The target is thioredoxin from Halonotius.

Target sequence: MNRRHLLAGLAGVGLTGGSLWVVRGNPATGSDELSLTVETIDAPGSTAGSLSLPAADTPTLIDCFATWCDPCAEQMPTLQILHEEFGEQVAFVSVTNELIGRGTSKAALRRWWDSHGGSWPVAIDRDGAVLDALGASSIPYLAIVDETGTIRWADSGGIDTASLREQLAAVTEST

Starting binder sequence: VEEIILQIEIVKELIEILEEKELYYHTQSVYYYKKDSKGGKMPKIAADYFGKFRKVQRQARELRQILAALEAELAAA

Modelled complex:
């Protein structure tokens, strides 16, 4: 049986039942207010489980990375410095949309995290929903989200320590 | 009920197709990044594959939402 004929025959039915609901949901982003759950792994500063984004009572810094991304690795020292400075006032979370279990592994992610000095929650964005909600088209990507889920600041391509410190200071003053 | 079951099967098939494309595009993006990267910058061909990967990942996510809704509808029937 030709699968193309089956798909063509049911596309009309799917358009009335399923496809319209997906279009209503805005597939690109929920850009006004972020509200998502991600899977964290066991790693330095991170306990396996489920983590809600944004954090309930603080702003959240979300770092979008991949283990194959050298500029993402180069960003980690800046994040380490600022996590020591702001980690009690701002929740730090790093997320990757890599295909964990399908070409790489949680063990590989944990080794990368350990070797690059991560000490805060690291999570898997299994279906890319976090990157899409943040409007991230590339990595490295950083976003600061307030407690209501509003994106207050975002930047791509890496940021130096002084510039990111200014952004973190700004969100902690307005809280 | 029989229509919902057929829709579920078709959506599952589409998800499998998208997941194979997802893996392919991601693997190509990483391959060309590691092969052609100079000074840590992402080459254009790797960036193009990364964009395709993200598009397919988004499509698969949307179909999983449709599947969940269909399965809930079936359970309520």
């Amino acid at each position: 049986m030709n699968r193309r004929h089956l798909l063509a025959g049911l596309a009309g039915v799917g358009l009335t039942g399923g496809s319209l609901w997906v279009v209503r949901g805005n597939p690109a982003t929920g850009s006004d207010e972020l509200s998502l759950t991600v899977e964290t792994i066991d790693a330095p500063g991170s306990t396996a489980g489920s983590l809600s984004l944004p954090a309930a009572d603080t702003p959240t810094l979300i770092d979008c990375f991949a283990t194959w991304c050298d500029p993402c690795a180069e960003q980690m020292p800046t994040l380490q410095i600022l996590h020591e400075e702001f980690g009690e006032q701002v929740a730090f979370v790093s997320v990757t949309n890599e295909l964990i279990g399908r070409g790489t592994s949680k063990a590989a992610l944990r080794r990368w995290w350990d070797s690059h000095g991560g000490s805060w929650p690291v999570a898997i964005d299994r279906d890319g929903a976090v990157l899409d909600a943040l409007g991230a088209s590339s990595i490295p990507y950083l976003a600061i989200v307030d407690e209501t889920g509003t994106i207050r600041w975002a930047d791509s391509g890496g940021i130096d320590t002084a510039s990111l410190r200014e952004q973190l200071a700004a969100v902690t003053e307005s809280t | 009920v029989e229509e919902i079951i057929l829709q579920i099967e078709i959506v599952k098939e589409l998800i499998e197709i998208l997941e194979e494309k997802e893996l392919y595009y991601h693997t190509q993006s990483v391959y060309y990044y590691k092969k052609d990267s100079k000074g840590g910058k992402m080459p254009k061909i790797a960036a193009d594959y990364f964009g395709k990967f993200r598009k397919v990942q988004r499509q698969a996510r949307e179909l999983r939402q449709i599947l969940a809704a269909l399965e809930a509808e079936l359970a309520a029937a």

All structures and outcomes here came from a structure prediction model, not from measurement, and real binding may differ.

The first candidate put leucine in place of Asp36, in the binder's first helix, and predicted affinity increased. Neither side chain made a lasting contact with the target, so the contacts did not explain the gain. This candidate became the parent sequence, the design on which further replacements were made and judged.

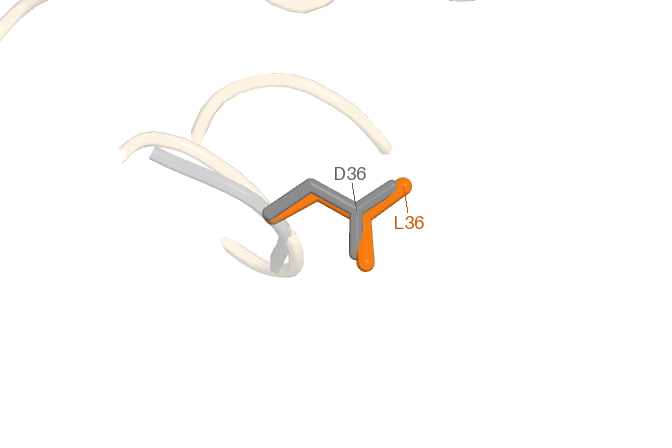
Leucine in place of Asp36, with the old side chain gray and the new one orange; target residues, blue in other close-ups, are too distant to appear. Throughout, dashed lines are the polar contacts of just the one model drawn; the text goes by what most predictions agree on, which may be fewer bonds.

Aspartate in place of Glu19 and glutamine in place of Leu23, in the first helix, were combined with asparagine in place of Phe53, in the second. Computed binding went down sharply. Leu23 and Phe53 had both rested against the target's Leu99, and their polar successors no longer did. The backbone hydrogen bond from position 19 to the target's Arg102 also disappeared, and the binder shifted. Uncovering a hydrophobic leucine was a plausible cost, though no single replacement could be blamed. The parent sequence was kept.

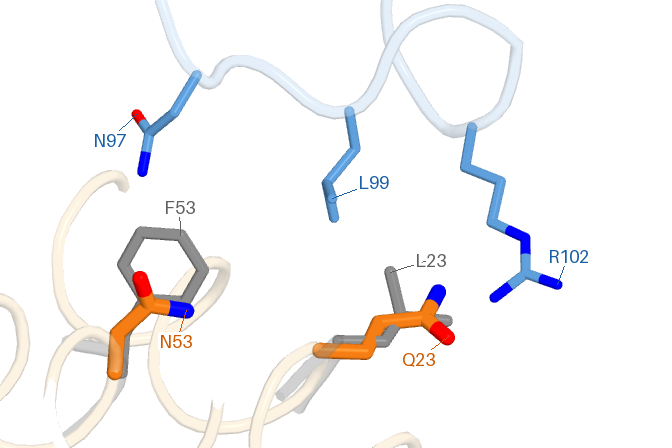
Glutamine in place of Leu23 and asparagine in place of Phe53, with target residues Asn97, Leu99 and Arg102.

In the second helix, alanine in place of Phe53, with valine in place of both Ile66 and Ala69, gave a large predicted loss and was discarded. Alanine could not reach the target's Asn97 and Leu99 as the ring had. The binder moved, and its Gln57 lost a hydrogen bond to the backbone of Asn97. Positions 66 and 69 had contributed little or no contact, making the missing ring the likeliest cause.

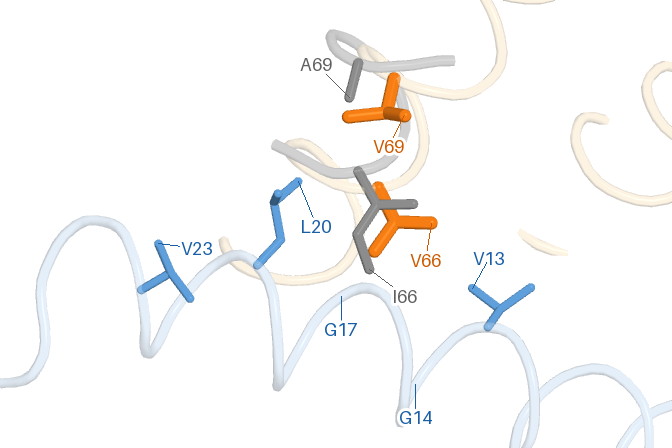
Valine in place of Ile66 and Ala69, with target residues including Val13, Leu20 and Val23.

The next candidate carried phenylalanine in place of Leu14, proline in place of Glu22 and asparagine in place of Arg54. It was computed to be unfavorable. Phe14 gained packing against the target's Leu10, and Asn54 hydrogen-bonded to the target's Asn97. However, the salt bridges from Glu22 to the target's Arg102 and from Arg54 to the target's Asp132 were gone, and the binder's Gln57 let go of Asn97 as the pose changed. The lost charge pairs, and perhaps proline's tendency to disrupt helices, may have outweighed the new contacts. None of these replacements was retained.

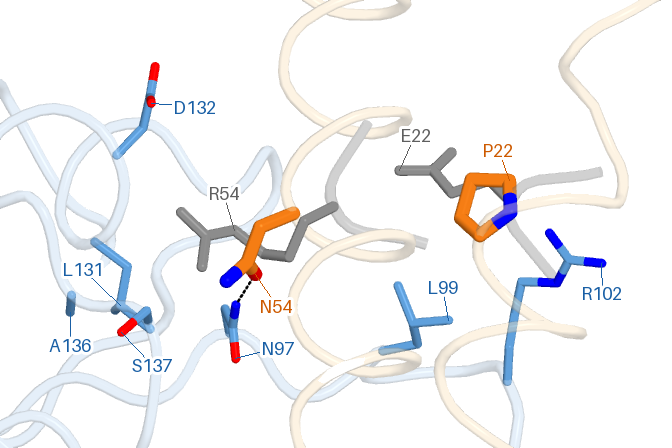
Asparagine in place of Arg54 and proline in place of Glu22, with target residues including Asn97, Leu99, Arg102 and Asp132.

Glutamine in place of Glu71, near the end of the second helix, was predicted to be harmless. This position stayed clear of the target with or without its charge. With nothing gained, the parent sequence stood.

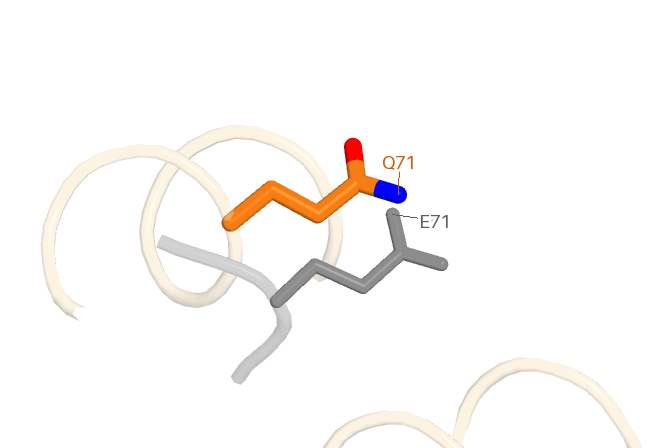
Glutamine in place of Glu71, with no target residue near enough to show.

Valine in place of Phe50, leucine in place of Phe53 and serine in place of Gln57 came together along the second helix. Predicted affinity decreased greatly, and the candidate was dropped. The model could not place it reliably, so only the old contacts could be read. Phe50 had lain against the target's Trp68 and Phe53 against the target's Asn97 and Leu99, while Gln57 had hydrogen-bonded to the target's Asn97 and Arg126. Shrinking all these side chains probably removed too much of the binding face.

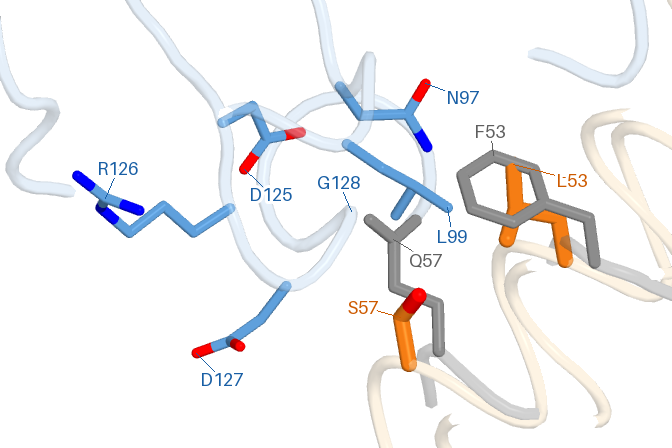
Serine in place of Gln57 and leucine in place of Phe53, with target residues including Asn97, Leu99, Arg126 and Asp127.

With glutamine in place of Glu13, phenylalanine in place of Leu23 and asparagine in place of Arg64, computed binding stayed about level. Phe23 covered the target's Leu99 and Arg102 as leucine had, suggesting room for another hydrophobic shape, and positions 13 and 64 had little contact to lose. As the binder resettled, its Glu20 took over the salt bridge to Arg102 from its Glu22, which may have offset that loss. The parent sequence remained in use.

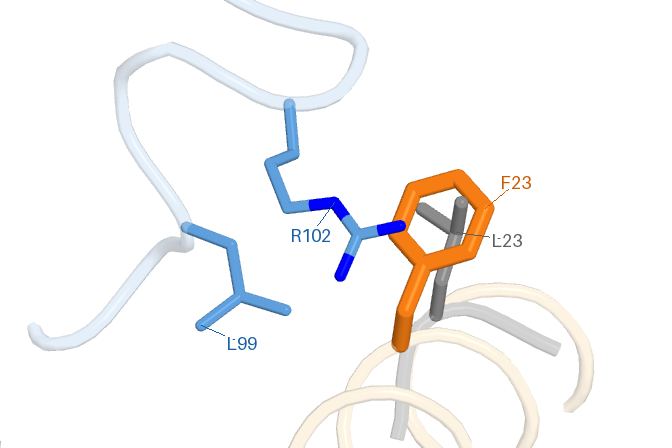
Phenylalanine in place of Leu23, with target residues Leu99 and Arg102.

Glycine in place of Asp48, phenylalanine in place of Lys55 and glutamine in place of Glu62 were together computed to be neutral, and were not adopted. All lay in the second helix, but only Glu62 had even grazed the target, at Val23 and Arg24. None of the new residues engaged it, which probably explained why such different chemistry mattered so little.

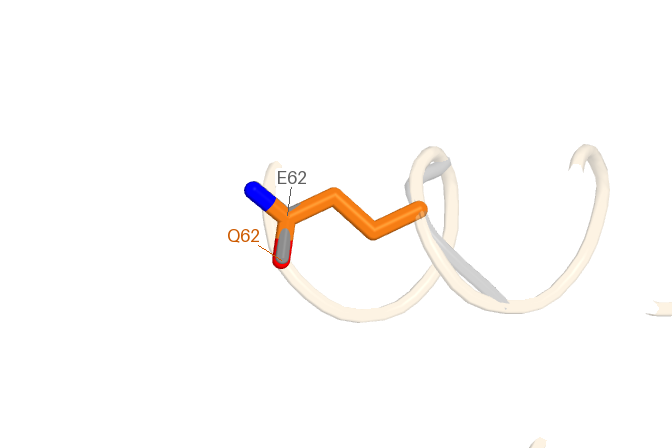
Glutamine in place of Glu62, with the old binder overlaid on the new pose and no target residue within drawing range.

Phenylalanine in place of Arg61, alone in the second helix, was predicted to be very harmful. The arginine had formed a salt bridge with the target's Asp132, hydrogen-bonded to the backbone of the target's Asp127, and lain against that residue and nearby Ala129. The ring kept only the packing on Asp127, and new contacts elsewhere in the altered pose did not compensate. This acidic patch appeared to need a positive charge or a hydrogen bond donor, and phenylalanine offered neither. Arg61 stayed.

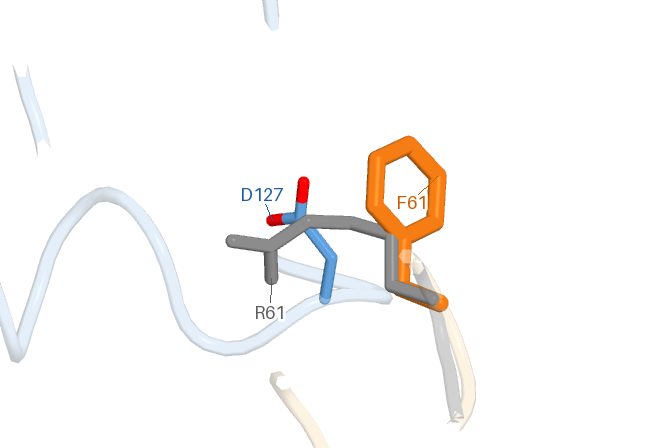
Phenylalanine in place of Arg61, with target residue Asp127 and the old binder overlaid on the new pose.

Another candidate had isoleucine in place of Leu14 and phenylalanine in place of Glu22, in the first helix, plus leucine in place of Gly40, in the loop. The result was a large predicted loss, and the parent sequence was kept. No dependable pose emerged, leaving the cause uncertain. Phenylalanine could not reproduce the salt bridge from Glu22 to the target's Arg102, and leucine may have strained or crowded the loop where glycine had skimmed the target's Asp70 and Pro71.

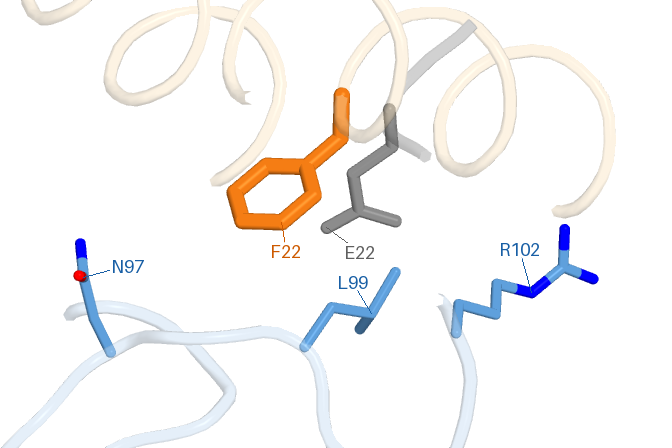
Phenylalanine in place of Glu22, with target residues Asn97, Leu99 and Arg102.

Valine in place of Ile10, alanine in place of Glu20 and leucine in place of Gln57 sent computed binding down. Gln57 had hydrogen-bonded to the side chain of the target's Asn97 and to the target backbone at Asn97 and Arg126. Leucine, similar in size but without the amide, merely leaned on the target's Asp127. The binder also slid, parting its Phe50 from the target's Trp68. Positions 10 and 20 had hardly been involved, so the lost hydrogen bonds were the likeliest reason. The candidate was set aside.

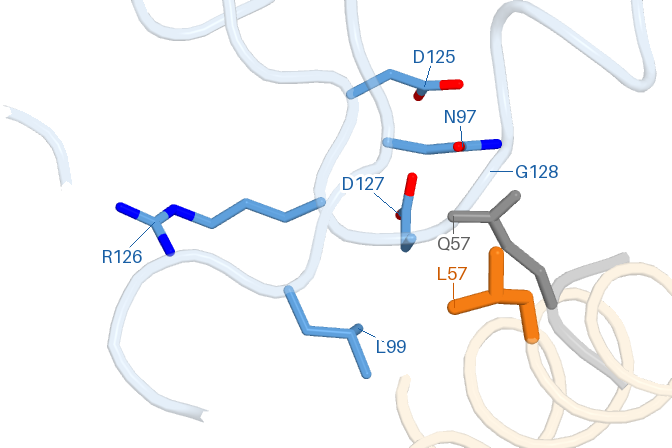
Leucine in place of Gln57, with target residues including Asn97, Arg126, Asp127 and Gly128.

Glycine in place of Ala47, tryptophan in place of Phe50 and glutamine in place of Glu62, all in the second helix, produced a predicted gain. Trp50 lay against the target's Trp68 as phenylalanine had, while Gly47 and Gln62 stayed off the target. The binder adjusted, and its Arg54 gave up a hydrogen bond to the backbone of the target's Ala136. The broader ring may have covered Trp68 better, although it was never tested alone. All three replacements passed into the new parent sequence.

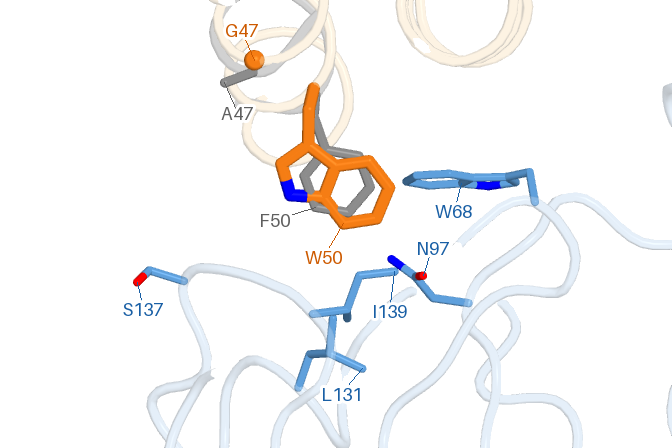
Tryptophan in place of Phe50 and glycine in place of Ala47, with target residues including Trp68, Leu131 and Ile139.

Asparagine in place of Gln7, histidine in place of Glu19 and glutamate in place of Arg58 were computed to be unfavorable as a group. In the first helix, Asn7 reached the target's Met1 and Leu6, and His19 preserved the backbone hydrogen bond to the target's Arg102. In the second, Glu58 put a negative charge beside the target's Asp132, formerly the arginine's salt bridge partner. The binder's Arg61 also lost its hydrogen bond to the target's Asp127. Charge repulsion offered the simplest explanation, and the parent sequence was unchanged.

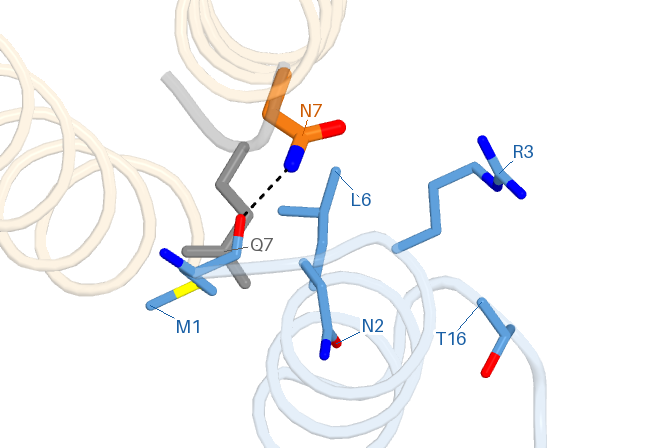
Asparagine in place of Gln7, with target residues including Met1, Arg3 and Leu6.

With serine in place of Glu22 as the only replacement, predicted affinity decreased. The short, neutral side chain lost the salt bridge to the target's Arg102 and only brushed the target's Leu99. The binder's Arg54 regained its hydrogen bond to the target's Ala136, but that was not enough. Glutamate seemed to supply both useful reach and charge, and it was retained.

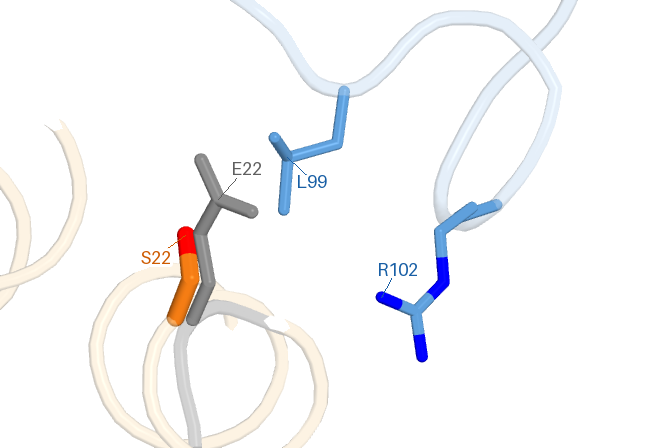
Serine in place of Glu22, with target residues Leu99 and Arg102.

Leucine in place of Phe53, this time by itself, was predicted to be harmful. The ring had covered the target's Leu99, whereas leucine made only a glancing contact with the target's Asn97. The binder repositioned and picked up packing elsewhere, including between its Trp50 and the target's Ile139, without making up the difference. Hydrophobic character alone was apparently insufficient, so Phe53 remained.

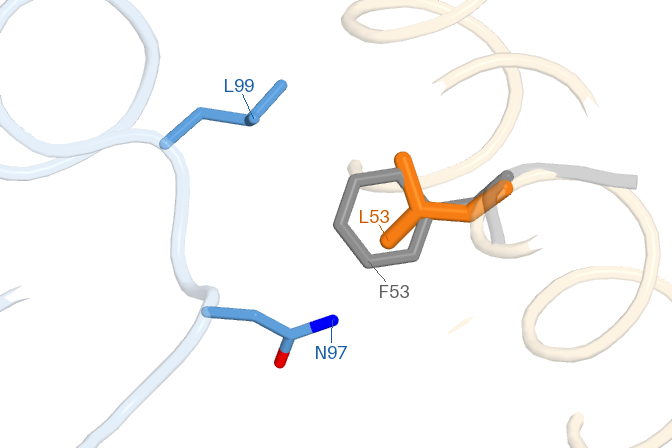
Leucine in place of Phe53, with target residues Asn97 and Leu99.

Along the first helix, leucine in place of Ile10, phenylalanine in place of Val30 and asparagine in place of Tyr33 were computed to be strongly unfavorable. The contacts did not readily explain so large an effect. Leu10 met the target's own Leu10, and Phe30 and Asn33 still touched the target's Trp68, with Asn33 hydrogen-bonding to its backbone. The tyrosine's packing and hydrogen bond with the target's Asp70 were lost, however, and the bulkier Phe30 may have contributed to the accompanying shift in pose. The candidate was not taken forward.

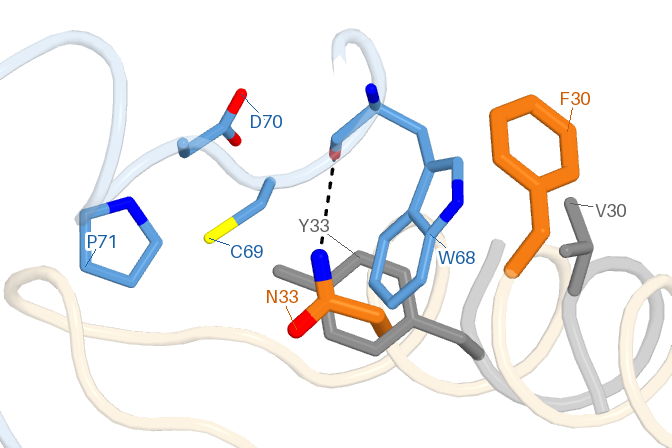
Asparagine in place of Tyr33 and phenylalanine in place of Val30, with target residues Trp68, Cys69, Asp70 and Pro71.

Glutamine in place of His26, in the first helix, left predicted affinity essentially unchanged. Both side chains rested on the target's Leu99, suggesting that a ring was not required here. The binder moved and its Leu23 parted from the target's Arg102, at no evident cost. The parent sequence kept its histidine.

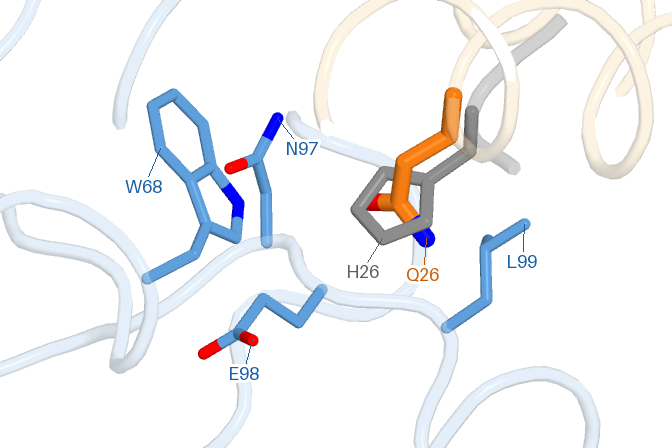
Glutamine in place of His26, with target residues Trp68, Asn97, Glu98 and Leu99.

The best design overall was therefore this parent sequence, with leucine in place of Asp36, glycine in place of Ala47, tryptophan in place of Phe50 and glutamine in place of Glu62. It showed a large predicted gain over the starting binder, and its interface was modelled with confidence.

Final binder sequence: VEEIILQIEIVKELIEILEEKELYYHTQSVYYYKKLSKGGKMPKIAGDYWGKFRKVQRQARQLRQILAALEAELAAA

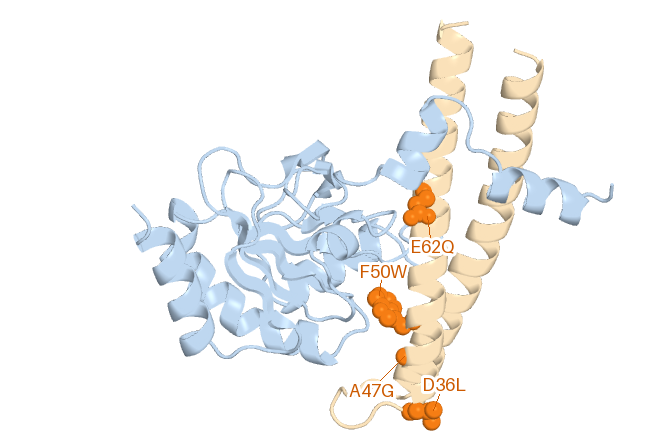
The whole final complex, with the target pale blue, the binder pale orange and the side chains that differ from the start as orange spheres.

The predictions favored a binder that covered the target's Trp68 and Leu99 with hydrophobic groups. Trp68 was met by the binder's Val30, Tyr33, Met42 and a large aromatic residue at position 50, with Tyr33 also hydrogen-bonding to the backbone of the target's Asp70. Leu99 was met by the binder's Phe53, where every candidate with a smaller residue fared worse. Beside it, binder position 23 accepted leucine or phenylalanine, and position 26 histidine or glutamine.

Around that packing, the predictions favored complementary polar groups: glutamate at binder position 22 for the target's Arg102, glutamine at 57 for hydrogen bonds to the target's Asn97 and Arg126, and arginines at 54, 58 and 61 around the target's Asp132. Positions away from the target were generally more forgiving, and leucine at 36 was predicted to be helpful without any steady contact. The changes to avoid, by these predictions, were shrinking the interface aromatics, removing the charge at 22 or the amide at 57, and facing the target's Asp132 with neutral or acidic side chains.